The starting design was a helical minibinder of 81 residues, and it had no reliably defined position on its target, eukaryotic translation initiation factor 4E. All structures and binding outcomes described here were computed, and none was measured in an assay.

Target sequence: MRNNIIMGYEIDNQWKLWYHSIKDNNWTKSSYNELYTVQNLFDYYFITNHFKQNHYQNGMFFLMKENVFPNWEDPRNREGGCLSFKVRSCNILNEWNELLLRCITNNILNHGNESINGISISPKKEFNIVKIWFANNKPNDHKGNYNGFGNDFQLSNSIYKKHDI

Starting binder sequence: MDDDDDEIEAYLRVLRNVSNNSSSLSEVAAKMARLALIDLKRIRKATDDKKIILAAMLLFARALDKSKKSWDKFERILDDD

Predicted starting complex, target first:
Amino acid sequence: MRNNIIMGYEIDNQWKLWYHSIKDNNWTKSSYNELYTVQNLFDYYFITNHFKQNHYQNGMFFLMKENVFPNWEDPRNREGGCLSFKVRSCNILNEWNELLLRCITNNILNHGNESINGISISPKKEFNIVKIWFANNKPNDHKGNYNGFGNDFQLSNSIYKKHDI
Amino acid sequence: MDDDDDEIEAYLRVLRNVSNNSSSLSEVAAKMARLALIDLKRIRKATDDKKIILAAMLLFARALDKSKKSWDKFERILDDD
Repeated sequence: MRNNIIMGYEIDNQWKLWYHSIKDNNWTKSSYNELYTVQNLFDYYFITNHFKQNHYQNGMFFLMKENVFPNWEDPRNREGGCLSFKVRSCNILNEWNELLLRCITNNILNHGNESINGISISPKKEFNIVKIWFANNKPNDHKGNYNGFGNDFQLSNSIYKKHDI
Repeated sequence: MDDDDDEIEAYLRVLRNVSNNSSSLSEVAAKMARLALIDLKRIRKATDDKKIILAAMLLFARALDKSKKSWDKFERILDDD
């Protein structure tokens, strides 16, 4: 975190925040709503100051690289997989906001952050499923470089799944 | 340049005005404005290059405008559900 503050308030990539209603049974491109573009730390402050725990408990959010659509069918996602976590309700906001920051500052992994296409959060009845989306299917490398944090974002609390047709 | 200083102070006045709005969007914008003022103060201590200071102010102004448009869109989506 401190190194990215030294690089100023701009970040290396442009990220898009997408929303999908849990009440919308369509899963076409038109059912995903592009909400915001994140390119600097002031954009990150918008997310952390507007979106609250109840929003994440009642809707699906995706932060993806500018040119990656938030579904597995996107060619840039098709050959990859996800590292998935269950995140308990009591810390959804704090731990998701930390993951967001690590994503946009290339600090989720020690090495290989360029293989991360995005992150997502989806509600379940009593918890959220959070995913880290990878462009390639190299789970041993991804796990070996992963820096765990918080209560729920520890590697021991994760499952890796290749995208299946 | 004194013109650059005047522009910085004019921008700071705008941030204070936004921070005083009582609506819920204005409350979130006020928090963002306070964070931006803290960050701009740090930048002004670290450099005398006013182009860098004004570039940071431009980044925040864009974020503030985008945030209002994004939040209005999100609220409409929630209302349509």

The first variant carried S67H, in the binder's third helix, where the serine had no assignable contacts. The swap was predicted to be harmless, leaving the design about level with the start. The binder still had no settled position, and the starting sequence remained the working design.

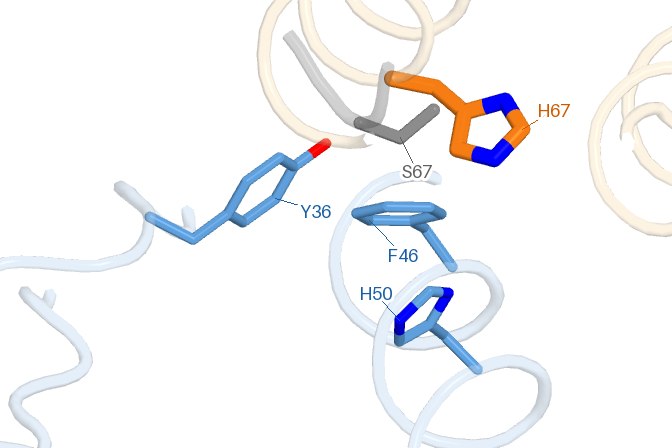
S67H near target Y36, F46 and H50, with the old side chain in gray, the new one in orange and target residues in blue. These views use one predicted model apiece and draw its polar contacts as dashes; only those that persist from model to model count as bonds in the text.

L59F replaced a third-helix leucine, also without known partners, with a larger aromatic residue. It was predicted to be harmful and was dropped. With neither version placed reliably, contacts could not explain the loss.

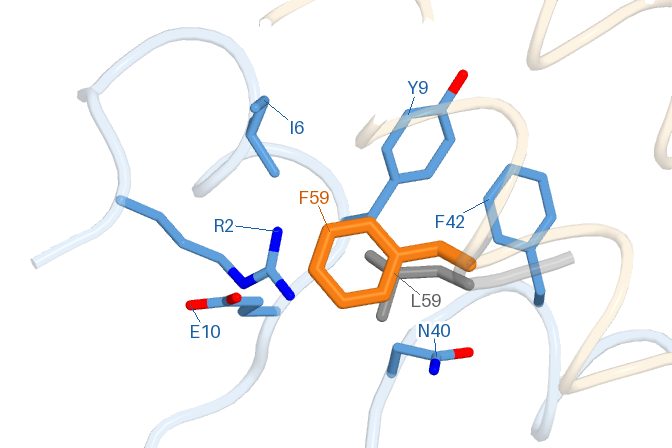
L59F with target residues including I6, Y9, N40 and F42.

Farther along that helix, K73S removed a long, positively charged side chain whose contacts were undefined. This swap was also predicted to be harmful. The binder's placement stayed uncertain, as did the cause.

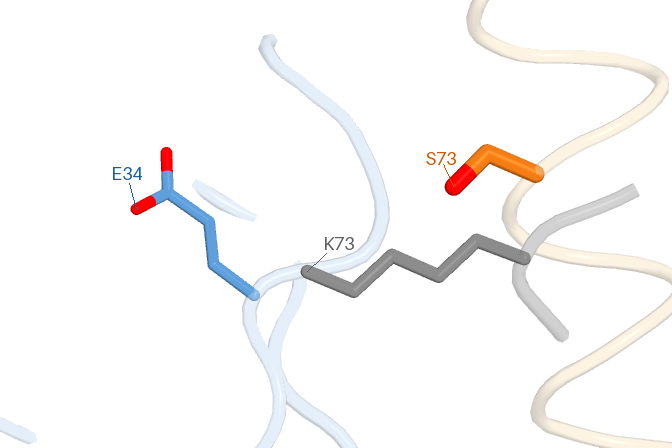
K73S beside target E34.

The next variant combined V28K in the second helix with the charge reversal K73E, at positions with no established contacts. The pair was predicted to be harmful and was set aside. No clear binding mode emerged, and the two effects could not be separated.

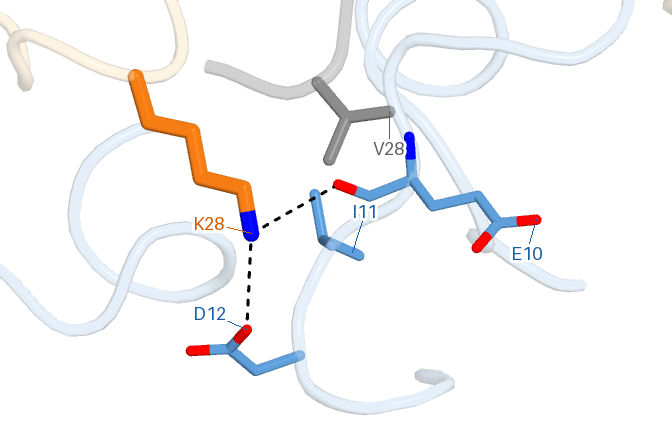
V28K near target E10, I11 and D12, with the old binder laid onto the new pose.

D39E lengthened an acidic side chain in the second helix by one methylene group. The aspartate had no assignable partner. This swap was predicted to be very helpful, and the variant became the working design. The binder now took up a defined position, with E39 hydrogen-bonding to target Y9 and lying against target Y9 and F42. The extra reach probably let the carboxylate meet the tyrosine while the carbon chain covered aromatic surface.

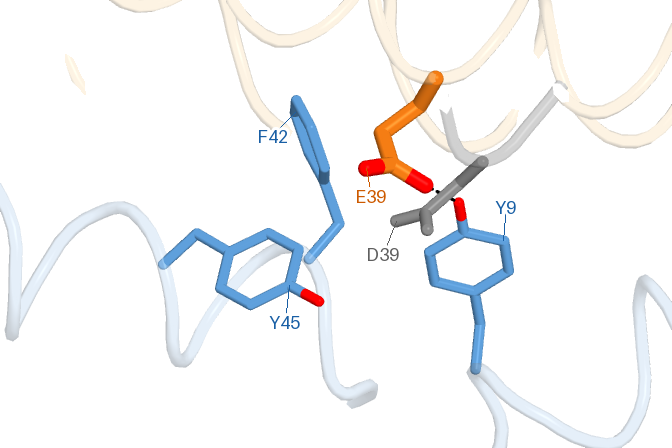
D39E with target Y9, F42 and Y45.

M32L changed a second-helix methionine that rested against target F42, F46 and H50. It was predicted to be very harmful, and methionine was retained. The variant could no longer be placed with confidence. Although both residues are hydrophobic, the shorter, branched leucine may have been unable to fit among the rings as the flexible methionine did.

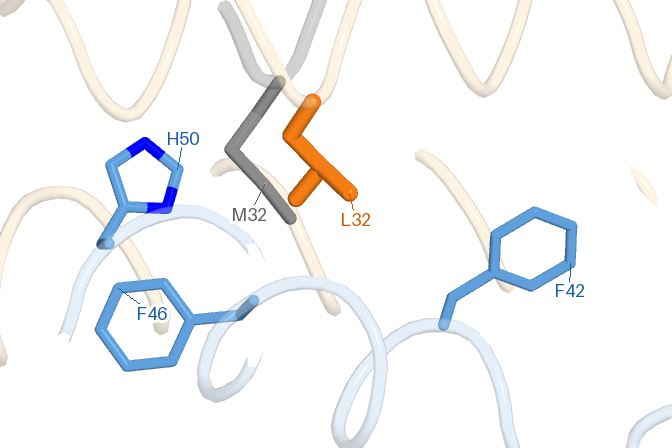
M32L among target F42, F46 and H50.

S67N and D81A were then tried together. Binder S67 had touched target F46, while D81, at the binder's C terminus, had hydrogen-bonded to target S21. The combination was predicted to be strongly harmful, and the defined binding mode disappeared. Alanine cannot make a side-chain hydrogen bond, and asparagine may have crowded the phenyl ring, but neither swap could be blamed individually.

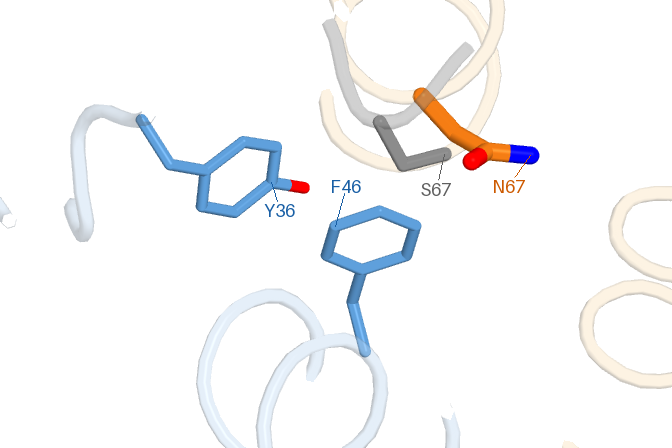
S67N next to target Y36 and F46.

A63G removed a methyl group in the third helix that had contacted target F42. The swap was predicted to be helpful and joined D39E in the working design. G63 only grazed target Y36, F42 and D43, but binder A36 and L64 both gained contact with F42 as E39 lost it. Glycine usually destabilizes a helix, so the benefit probably came from making room for the target ring to settle between the second and third helices.

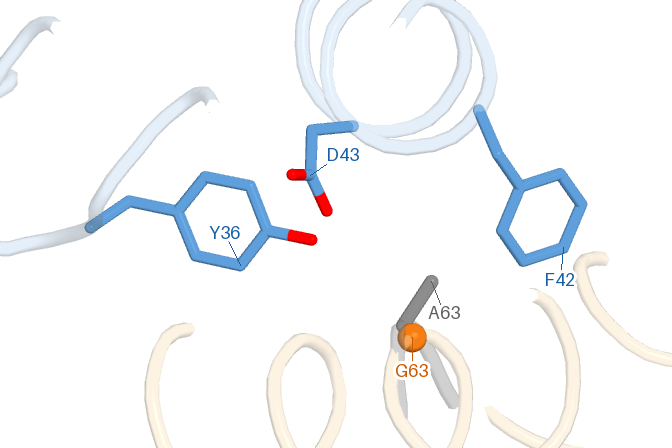
A63G with target Y36, F42 and D43.

Another variant paired F60Y with K66I, both in the third helix. F60 had lain against target Y9 and F42. K66 had touched target Y36, hydrogen-bonded to Q39 and the T37 backbone, and formed a salt bridge with D43. Together the swaps were predicted to be very harmful, and the binder's position became uncertain. Isoleucine could replace none of the lysine's polar interactions, which was a plausible cause, although the added hydroxyl at position 60 may also have fitted poorly.

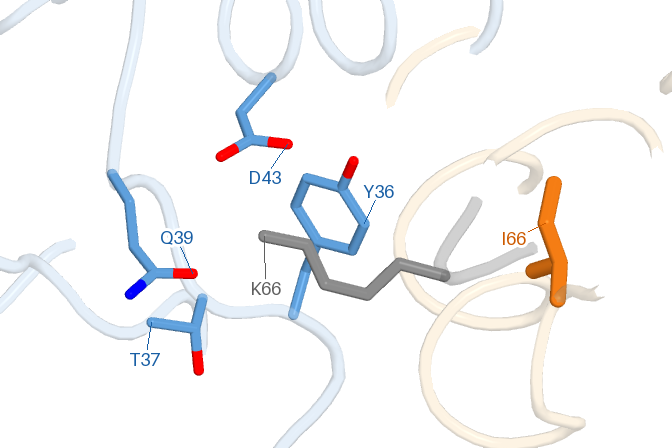
K66I near target Y36, T37, Q39 and D43, with the variant laid onto the earlier design's pose.

L59F was tried again, now in a design where the leucine sat against target N40 and F42. It was predicted to be severely harmful. No dependable arrangement remained, suggesting that a rigid phenyl ring was too bulky for this part of the interface.

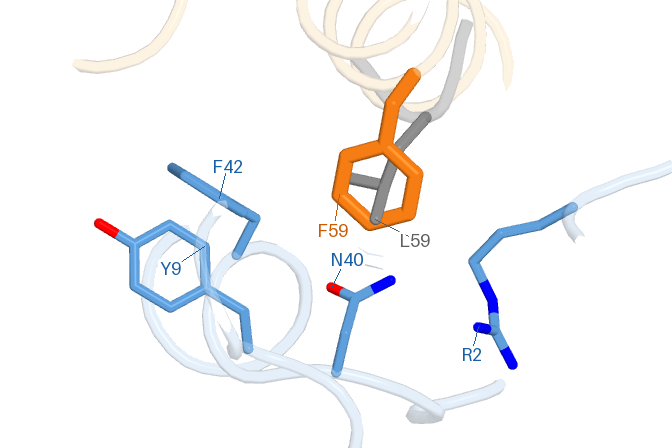
L59F beside target R2, Y9, N40 and F42.

The same swap was then combined with S67Q, altering both the leucine next to target N40 and F42 and the serine next to target F46. This variant, too, was predicted to be very harmful, and it lacked a settled position. L59F alone had been enough for a large loss, so the result showed only that glutamine did not rescue it.

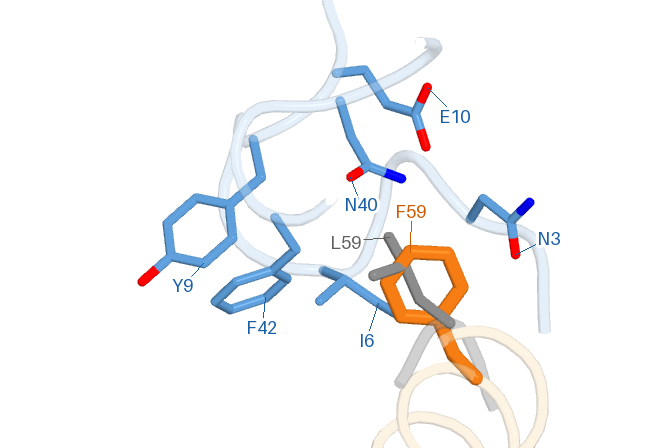
L59F in the paired variant, with target residues including I6, Y9, N40 and F42.

W71Y put a smaller aromatic residue in place of a third-helix tryptophan that spanned target F46, H50, F51 and H55. The change was predicted to be highly harmful and was not kept. Of those partners, tyrosine retained only H50. Elsewhere, binder K31 and M32 lost target H50, and binder L59 lost target N40. New contacts formed from binder V28 to target N49 and from binder M32 and L35 to target Y45. The broad indole ring seemed to fill the aromatic patch and hold both helices in register.

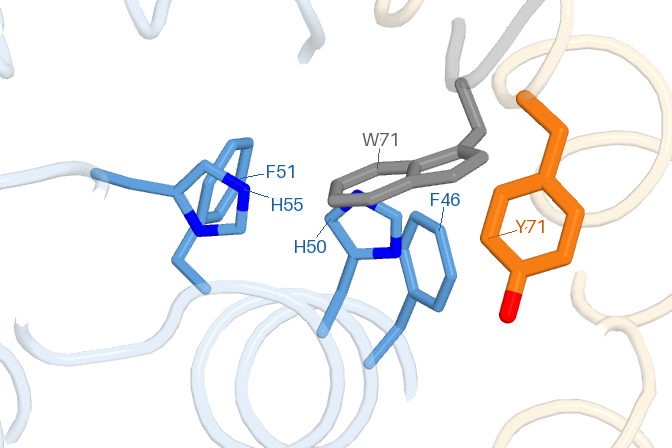
W71Y with target F46, H50, F51 and H55.

I52Q and L59M came together in the third helix, where I52 had contacted target I6 and L59 had contacted target N40 and F42. The pair was predicted to be helpful, and both swaps entered the working design. Q52 lay against target N4 and I5 and hydrogen-bonded to the I5 backbone. M59 kept target N40, gave up F42 and reached I6 and Y9. The gain could have come from the new hydrogen bond, from methionine adapting to a space that phenylalanine apparently did not fit, or from both.

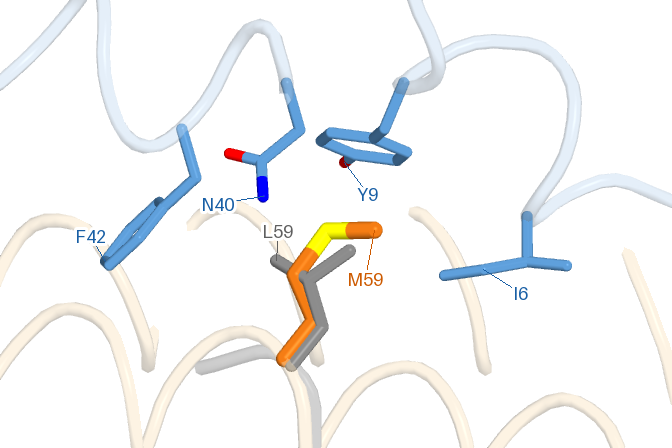
L59M among target I6, Y9, N40 and F42.

A46M enlarged a second-helix alanine that touched target I5, while L64V shortened a third-helix leucine that touched target F42. This variant was predicted to be very harmful and was discarded. Its placement on the target was unresolved. Methionine may have crowded I5, or valine, which is less suited to helices, may have withdrawn support from F42.

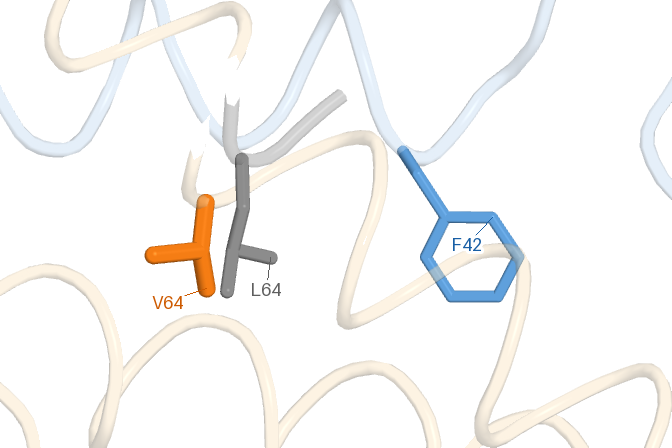
L64V beside target F42.

M59F was paired with S70G. Binder M59 had rested on target I6, Y9 and N40, and S70 had hydrogen-bonded to the backbone of target L35 while touching Y36 and F46. The swaps were predicted to be strongly harmful, and the binder again lost its defined position. That agreed with the earlier results for phenylalanine at position 59, though removing the serine hydroxyl and loosening the third helix could also have contributed.

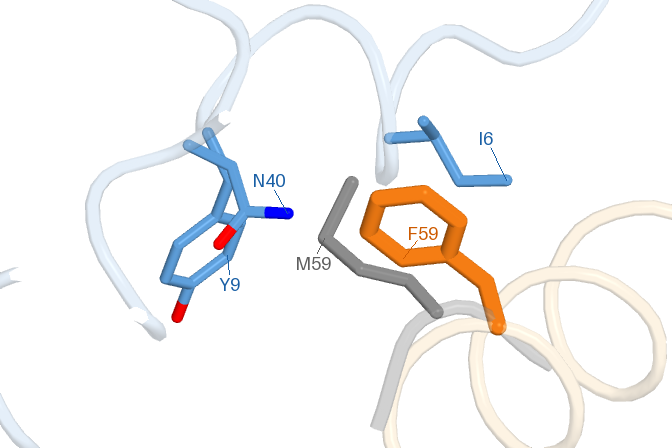
M59F with target I6, Y9 and N40.

The best design overall carried D39E, I52Q, L59M and A63G. It was predicted to bind far better than the start, and its interface was modelled with confidence.

Final binder sequence: MDDDDDEIEAYLRVLRNVSNNSSSLSEVAAKMARLALIELKRIRKATDDKKQILAAMLMFARGLDKSKKSWDKFERILDDD

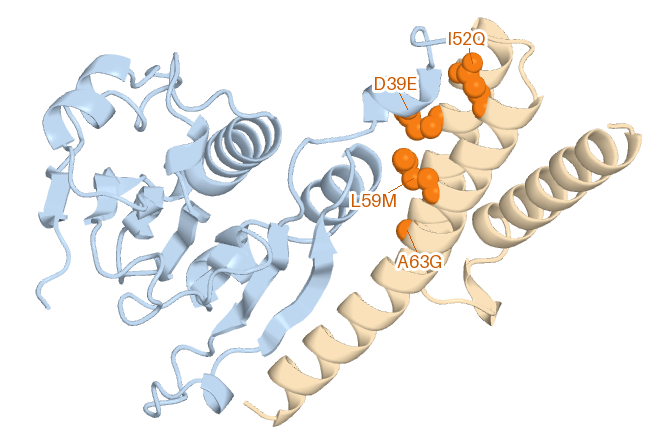
The whole final complex, with the target in pale blue, the binder in pale orange and side chains that differ from the start as orange spheres.

The predictions favored a binder whose second and third helices covered the target's aromatic surface with closely fitted side chains. Single swaps gave the clearest evidence. They favored glutamate over aspartate at binder position 39, to reach target Y9, and flexible methionine at 32, against target F42, F46 and H50. They also favored glycine at 63, apparently to leave room for target F42, and tryptophan at 71, across target F46, H50, F51 and H55.

Paired swaps gave less specific support for hydrophobic M59, F60 and L64 on the binder around target Y9 and F42, and for small residues at binder positions 46 and 67. The same caution applied to the polar contacts: binder Q52 and S70 bonding to target backbone, K66 pairing with target D43, and D81 bonding to target S21. Binder F74 and I77 extended the interface toward target Y19 but were never varied.

The predictions disfavored phenylalanine at binder position 59 in every setting tried, along with leucine at 32 and tyrosine at 71. On this surface, keeping a residue's chemical class was not enough, and the favored side chains were those whose length, breadth and flexibility appeared to match the target rings beside them.